# Reading a minibinder's interface with a Sel1 repeat family protein

The target is a Sel1 repeat family protein, or possibly one domain of it: MEREQFENSASQDLEQQLLNVLNFVTAPINSDAQLPEDNDPQAALKKGLYYLKEQAYPLAAKWFRMAAMSGNNKAQFYLGLLFVKGQGVPQSPFHAMAWLVLAQSQGMEAADAMIEQLKPHLSTKRIKDAHCYAATLYEQIHQLSFIKS

The starting design is a 63-residue minibinder: MSRRERKEEQLAFQERIARKIEEALDRMPEDADEDDRIMLEMLLRIYRSFIRDYRRELREMAA

Modelled complex:
């Protein structure tokens, strides 16, 4: 059966289309959503840091999320910190834990202390769920499909 | 360990981390990456907020 070539090509196209839609839908409507020119994760991180310094937290969160979903571990760390106090995003120790655990798993050792700080604010079950959510984010970020389980 | 004792231990942890961050900021060279300074300053703000909240909660438990 020669369906493997067709299915592999169609699967890759579908995955790219879904990624494009998810990135587009999750981006704020405002003018900085020019993804092709500003898709560089390092440039998105720099924009996030600029808005963080200006205390424009919703914009900082937007740019950090863009860089974080492209695999930048510093951006994942900053986005996690925004969730700790609900700056630009709803306050959520659960989401903070997920982003911080993801950043830690990708080499951001600065996340270690904040992860320990958050544990008393979450049940054992919620901590486990946050690790599962971090794994889901990892799969979405690295969905180029060469990792199977 | 009681609920109060657990909160006191957490506060001590927060105060230790905040002090380490303050020391790191004081020792940061002029040519250090500004992004690292921004990160440490953000972290310090967050820990100071936790410290403030925990101190308030402990005072309320003592009343």
């Amino acid at each position: 059966m020669e369906r493997e070539q067709f299915e592999n090509s169609a699967s890759q196209d579908l995955e790219q289309q879904l990624l494009n839609v998810l990135n587009f839908v999750t981006a704020p409507i405002n003018s900085d959503a020019q993804l092709p020119e500003d898709n560089d994760p390092q440039a998105a991180l720099k924009k996030g840091l600029y808005y963080l310094k200006e205390q424009a937290y919703p914009l900082a969160a937007k740019w950090f999320r863009m860089a974080a979903m492209s695999g930048n571990n510093k951006a994942q760390f900053y986005l996690g910190l925004l969730f700790v106090k609900g700056q630009g995003v709803p306050q959520s120790p659960f989401h903070a834990m997920a982003w911080l655990v993801l950043a830690q798993s990708q080499g951001m050792e600065a996340a270690d202390a904040m992860i320990e700080q958050l544990k008393p604010h979450l049940s054992t079950k919620r901590i486990k769920d946050a690790h599962c959510y971090a794994a889901t984010l990892y799969e979405q970020i690295h969905q180029l499909s060469f990792i199977k389980s | 360990m009681s609920r109060r004792e657990r909160k006191e231990e957490q506060l001590a942890f927060q105060e230790r981390i905040a002090r380490k961050i303050e020391e790191a900021l004081d020792r940061m060279p002029e040519d250090a990456d500004e992004d690292d300074r921004i990160m440490l300053e953000m972290l310090l703000r967050i820990y100071r907020s936790f410290i403030r909240d925990y101190r308030r909660e402990l005072r309320e438990m003592a009343a």

The site is mostly helical. Target L52, F77, Y78, L81, L82 and M114 form a hydrophobic patch, flanked by lysines K46, K53, K74 and K85 and by polar Q87, Q117 and H121. The binder's second helix makes most of the contacts, while its first reaches target Q117 and P120. All structures and binding effects here are computed predictions, not measurements.

## Trial 1: L43N and R45S

Q: Is predicted binding diminished in the L43N, R45S variant?

A: No, it is enhanced. In the second helix, binder L43 rests against target F77 and L81, whereas the polar asparagine only grazes that area. Binder R45 brushes target Y57, and serine makes no lasting contact. These lighter contacts do not explain the gain, and neither mutation can be credited alone. Both are carried forward.

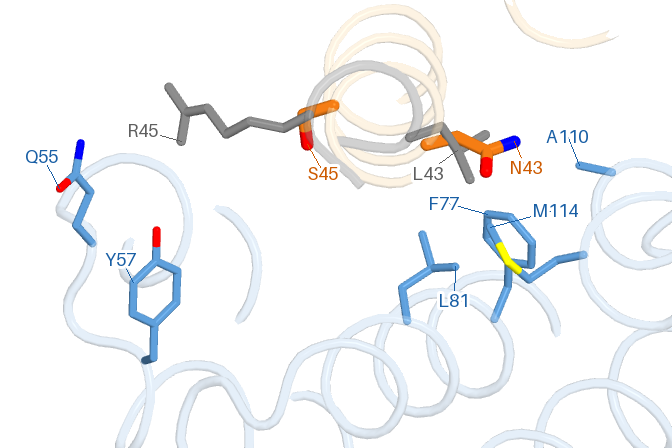
L43N and R45S near target Y57, F77 and L81, with old side chains gray, new ones orange and target residues blue. Here and below, any dashes link polar atoms that lie close in one sampled model; the text goes by what most predictions agree on, which may be fewer bonds.

## Trial 2: D35E and M42L

Q: Do D35E and M42L together weaken or strengthen the binder's predicted grip?

A: They weaken it. The longer glutamate at binder position 35 adds salt bridges to target K46 and K74 and a hydrogen bond to target Q42. However, binder M42 spans target L52, Y78, L81 and L82, while leucine reaches only Y78 and L81. Lost hydrophobic coverage may outweigh the new polar links. Neither mutation is kept.

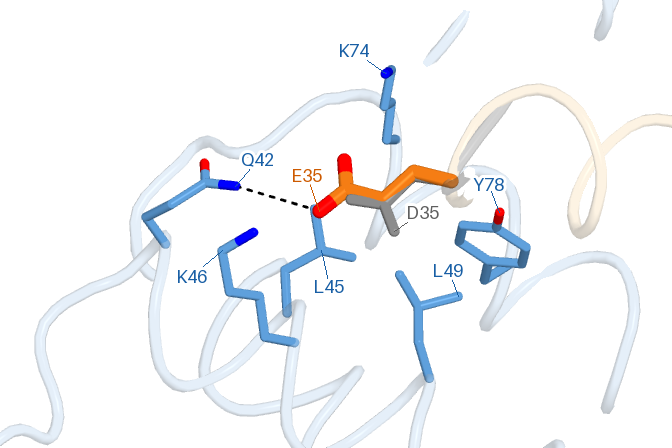
D35E beside target Q42, K46, L49, K74 and Y78.

## Trial 3: Q10L

Q: Is the Q10L variant predicted to bind less or more avidly than the best design so far?

A: Far less avidly. Binder Q10, in the first helix, lies against target P120. With leucine there, the binder cannot be placed reliably on the target. Leucine would ordinarily suit a proline ring, so that contact does not explain the loss. Q10 stays.

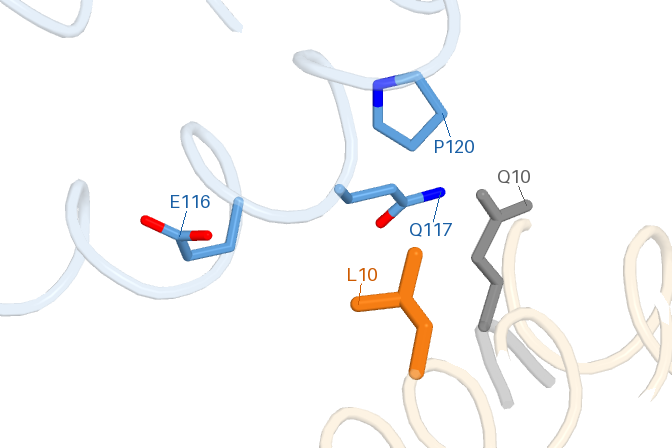
Q10L near target E116, Q117 and P120.

## Trial 4: M39Y

Q: Would M39Y be expected to compromise the binder's hold?

A: Yes, severely. Binder M39 nestles among target F77, Y78 and M108, with a backbone hydrogen bond linking it to Y78. The tyrosine variant yields no trustworthy binding arrangement. One possibility is that its hydroxyl finds no partner in these largely nonpolar surroundings. The mutation is dropped.

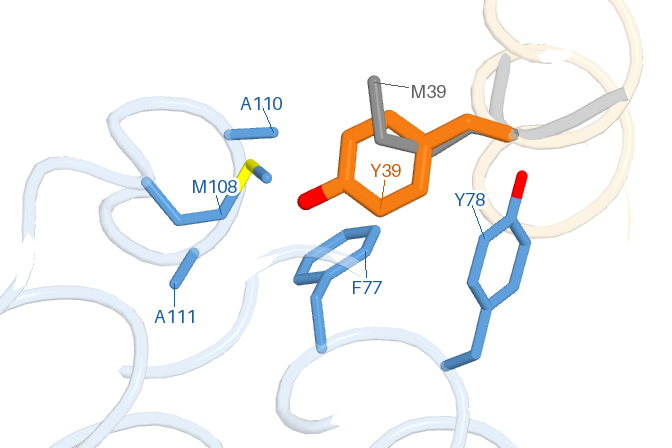
M39Y, with the variant laid onto the earlier design's pose, near target F77, Y78, M108 and A110.

## Trial 5: Q10E and F50W

Q: Q10E with F50W would impair predicted recognition of the target. True?

A: True, and greatly. Binder Q10 meets target P120, and binder F50, in the second helix, leans on target V84 and Q117. With an added charge and a larger ring, the modelled placement becomes uncertain. Changing position 10 alone is already costly in trial 3, so tryptophan need not be responsible. Both are discarded.

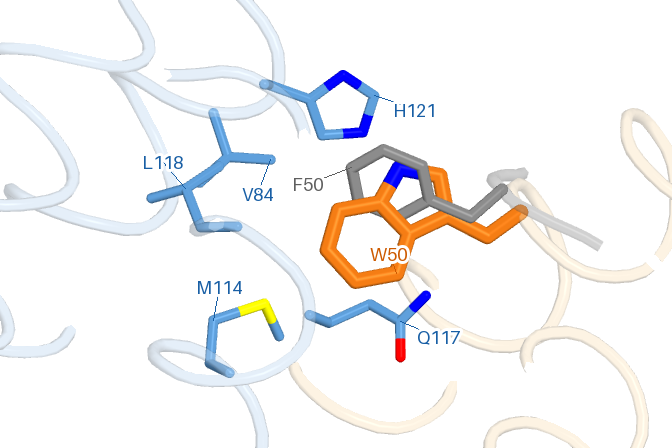
F50W among target V84, M114, Q117, L118 and H121.

## Trial 6: D35E and M42W

Q: Is computed binding diminished in the D35E, M42W variant?

A: Yes, sharply. Binder E35 forms a salt bridge with target K46 but loses the backbone hydrogen bond with target Y78. Binder W42 touches the same target residues as methionine: L52, Y78, L81 and L82. Since trial 2 shares D35E and loses less, tryptophan appears less welcome than leucine, perhaps because its bulk shifts the helix. Neither mutation is retained.

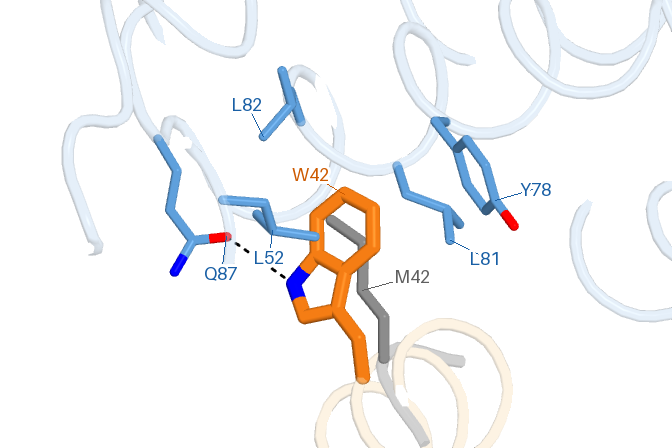
M42W against target L52, Y78, L81, L82 and Q87.

## Trial 7: M42Y

Q: Does M42Y weaken or strengthen the modelled grip?

A: It strengthens it. Like methionine, binder Y42 covers target L52, L81 and L82. It gives up contact with target Y78, but its hydroxyl forms a hydrogen bond with Q87, in a target loop. Tyrosine seems to suit a hydrophobic surface with a polar partner at its edge. M42Y joins L43N and R45S in the best design so far.

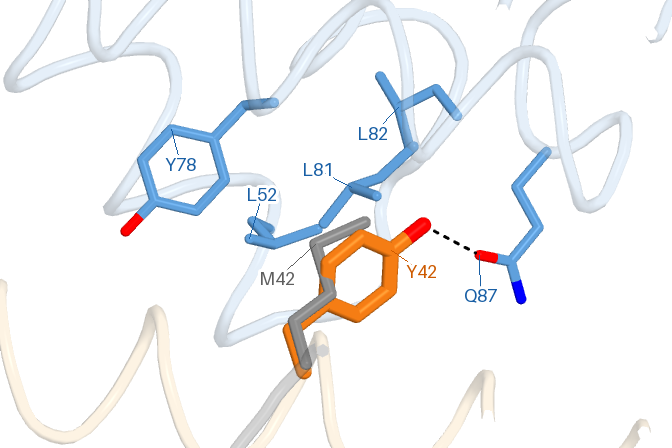
M42Y with target L52, Y78, L81, L82 and Q87.

## Trial 8: F13Y and D53Q

Q: Should the F13Y, D53Q variant bind less or more avidly than the best design so far?

A: Less avidly, the prediction says. Binder F13, in the first helix, sits against target A113, E116 and Q117. Tyrosine hydrogen bonds to the A113 backbone and still meets E116, but loses Q117. Binder position 53 goes from no stable contact to skimming target Q5 and F6. The new hydrogen bond may not repay the lost packing, though either mutation could be responsible. Both are left behind.

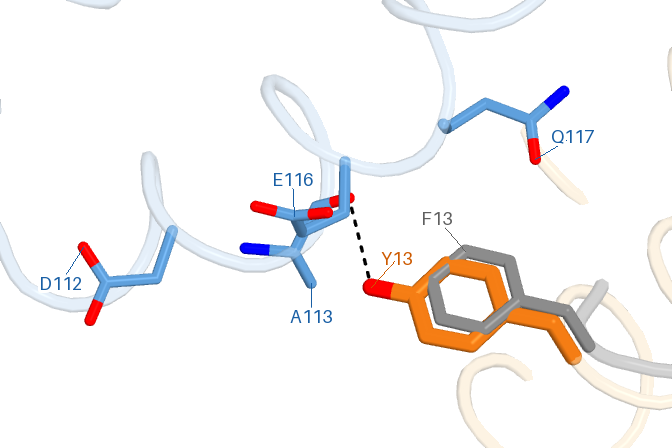
F13Y beside target A113, E116 and Q117.

## Trial 9: S49H

Q: Would S49H compromise the predicted hold on the target?

A: Yes. The small hydroxyl of binder S49, in the second helix, hydrogen bonds to target K85. The bulkier histidine makes only glancing contact with that lysine, so losing the bond is a plausible cause. Serine remains.

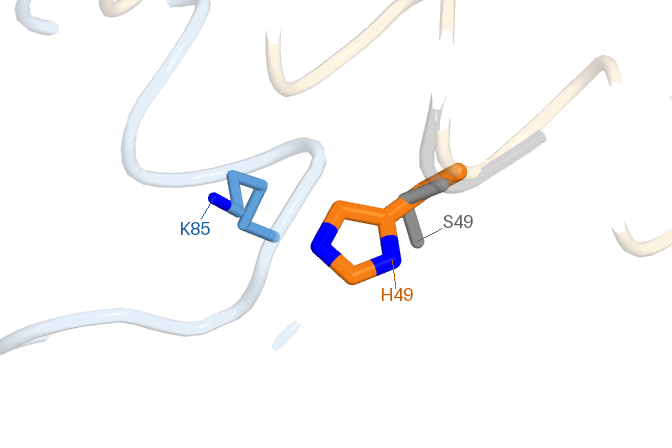
S49H next to target K85.

## Trial 10: Y42R and S49P

Q: Y42R with S49P would impair modelled recognition. True?

A: True, badly, and no dependable complex emerges. Arginine brings a positive charge to where binder Y42 meets target leucines and Q87. Proline removes the hydroxyl that binder S49 offers target K85, and it tends to disrupt helices. Either could account for the loss, and neither is kept.

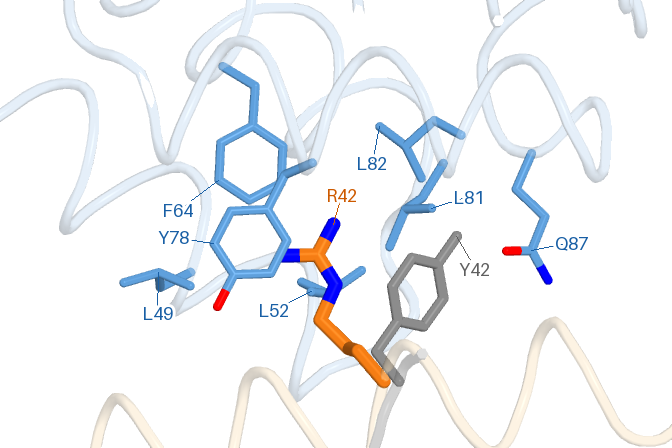
Y42R, with the variant laid onto the earlier design's pose, near target L52, L81, L82 and Q87.

## Trial 11: I17M

Q: Is predicted binding diminished in the I17M variant?

A: Yes, substantially. Both isoleucine and methionine touch target A113 from the binder's first helix. The losses lie elsewhere: binder F13 leaves target E116, and binder Y47 loses its hydrogen bond to the backbone of target M114. The compact, branched isoleucine may help hold both helices in position. It stays.

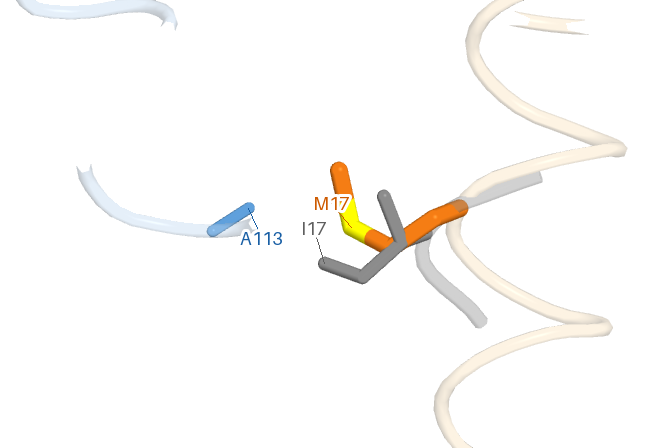
I17M facing target A113.

## Trial 12: F13Y and Q14L

Q: Do F13Y and Q14L weaken or strengthen the computed grip?

A: They weaken it greatly. Binder Y13 hardly reaches target A113 and loses phenylalanine's contacts with target E116 and Q117. Binder L14 still touches target Q117 but cannot hydrogen bond to it as glutamine does. Binder Q10 takes up a bond to Q117 while leaving target P120, and binder F50 gains target M114. The first helix seems to sit less well, and both mutations are dropped.

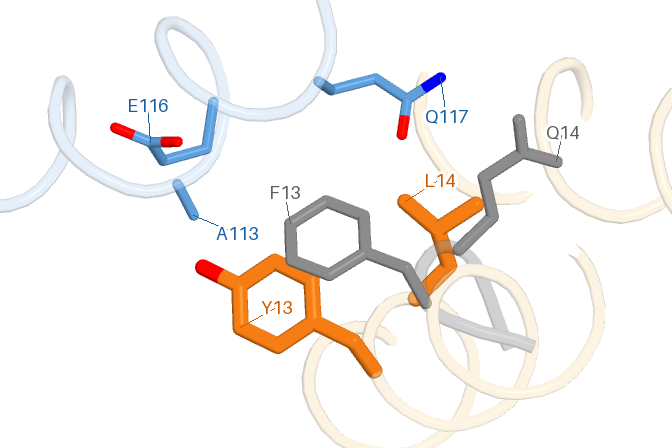
F13Y and Q14L near target A113, E116 and Q117.

## Trial 13: Y54G

Q: Is the Y54G variant expected to bind less or more avidly than the best design so far?

A: About equally. Glycine removes the hydrogen bond from binder Y54, late in the second helix, to target H121. Elsewhere, binder N43 and F50 gain contact with target F77 and M114 respectively, while binder Q10 and Y47 lose target P120 and A113. The bond may be dispensable, or these shifts may offset it. With no clear gain, Y54 stays.

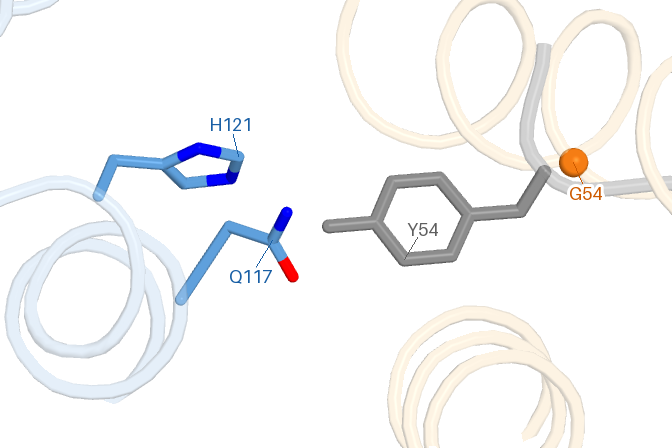
Y54G near target Q117 and H121.

## Trial 14: Y42F and N43L

Q: Would Y42F with N43L compromise the modelled hold?

A: Yes, heavily. Binder F42 keeps the target's L52, L81 and L82 but has no hydroxyl for Q87. Binder L43 adds target F77 to asparagine's contact with L81. Meanwhile, binder M39 loses target M108 and the backbone bond with Y78. The result fits trials 1 and 7, suggesting that simply making this face more hydrophobic does not help, although the two effects cannot be separated. Neither is adopted.

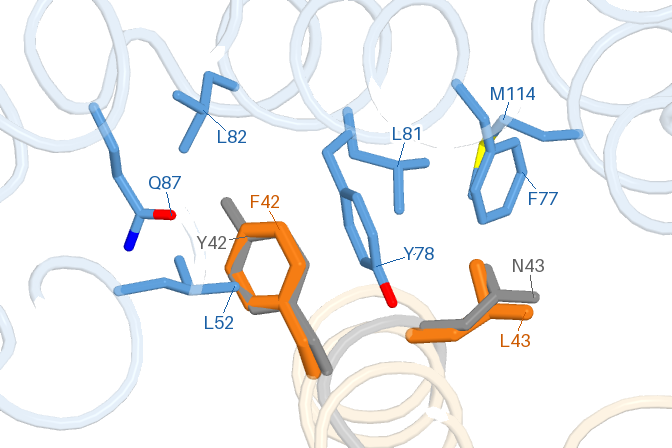
Y42F and N43L among target L52, F77, L81, L82 and Q87.

## Trial 15: N43I and Y47H

Q: N43I with Y47H would impair predicted recognition. True?

A: True, by a wide margin. Binder position 43 trades target L81 for F77. Binder Y47 lies on target A113 and M114 and hydrogen bonds to their backbone, whereas the shorter histidine keeps no persistent contact. Binder Q10 and F13 also lose contacts. Y47 may anchor this region, but isoleucine could share the blame. Both are set aside.

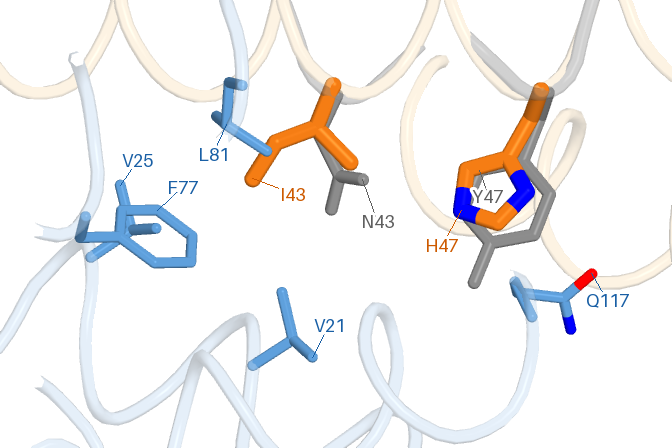
Y47H and N43I, with the old binder laid onto the new pose, near target F77, L81 and Q117.

## Trial 16: M39F and I46V

Q: Is computed binding diminished in the M39F, I46V variant?

A: No, it is enhanced. Binder F39 keeps methionine's contacts with target F77, Y78 and M108 and adds A110. Given trial 4, a ring without a hydroxyl may be what fits here, though valine could also contribute. Binder V46, like isoleucine, meets target L81, K85 and M114. Binder N43 and F50 gain target F77 and H121 respectively. The gain comes despite lost links from binder D36, Y42 and Y47 to target K74, L82 and the A113 backbone. Both mutations are kept.

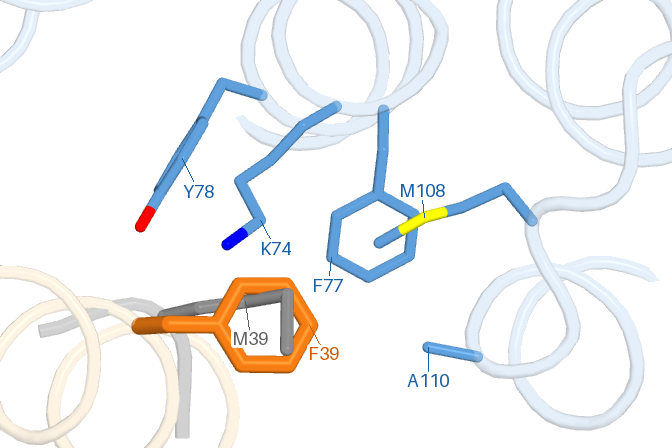
M39F among target F77, Y78, M108 and A110.

## What this target wants from a binder

The best design overall carries M39F, M42Y, L43N, R45S and I46V: MSRRERKEEQLAFQERIARKIEEALDRMPEDADEDDRIFLEYNLSVYRSFIRDYRRELREMAA

Its modelled interface is confident, and it is predicted to bind far better than the starting design.

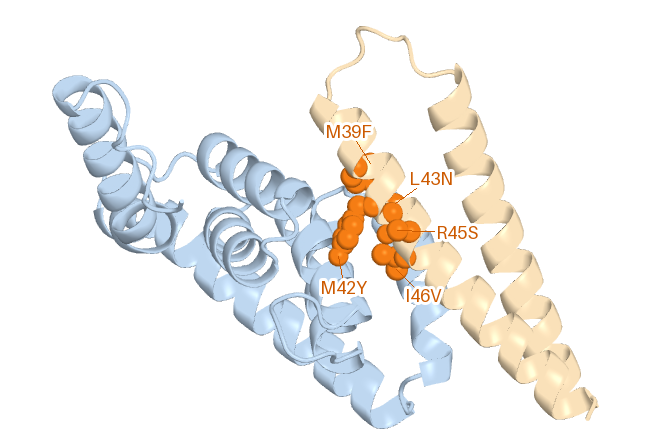
The whole final complex, with the target pale blue, the binder pale orange and side chains that differ from the start as orange spheres.

The predictions favor a second helix that covers the hydrophobic patch and meets its polar rim. Binder Y42 has the clearest support, covering target leucines while bonding to Q87. Nonpolar F39 with small V46, and polar N43 with S45, are supported as pairs. Binder Y47 reaches the backbone of target M114, and F50 lies against target V84, Q117 and H121. Binder E34, D35 and S49 offer acidic or hydroxyl partners for target lysines, while Y54 appears optional.

In the first helix, the predictions favor keeping polar Q10 and Q14, aromatic F13 and branched I17 along the target's A113 to P120 stretch. They disfavor the single mutations Q10L, I17M, M39Y and S49H, and the tested combinations that put leucine, tryptophan, arginine or phenylalanine at binder position 42 or make position 43 hydrophobic again.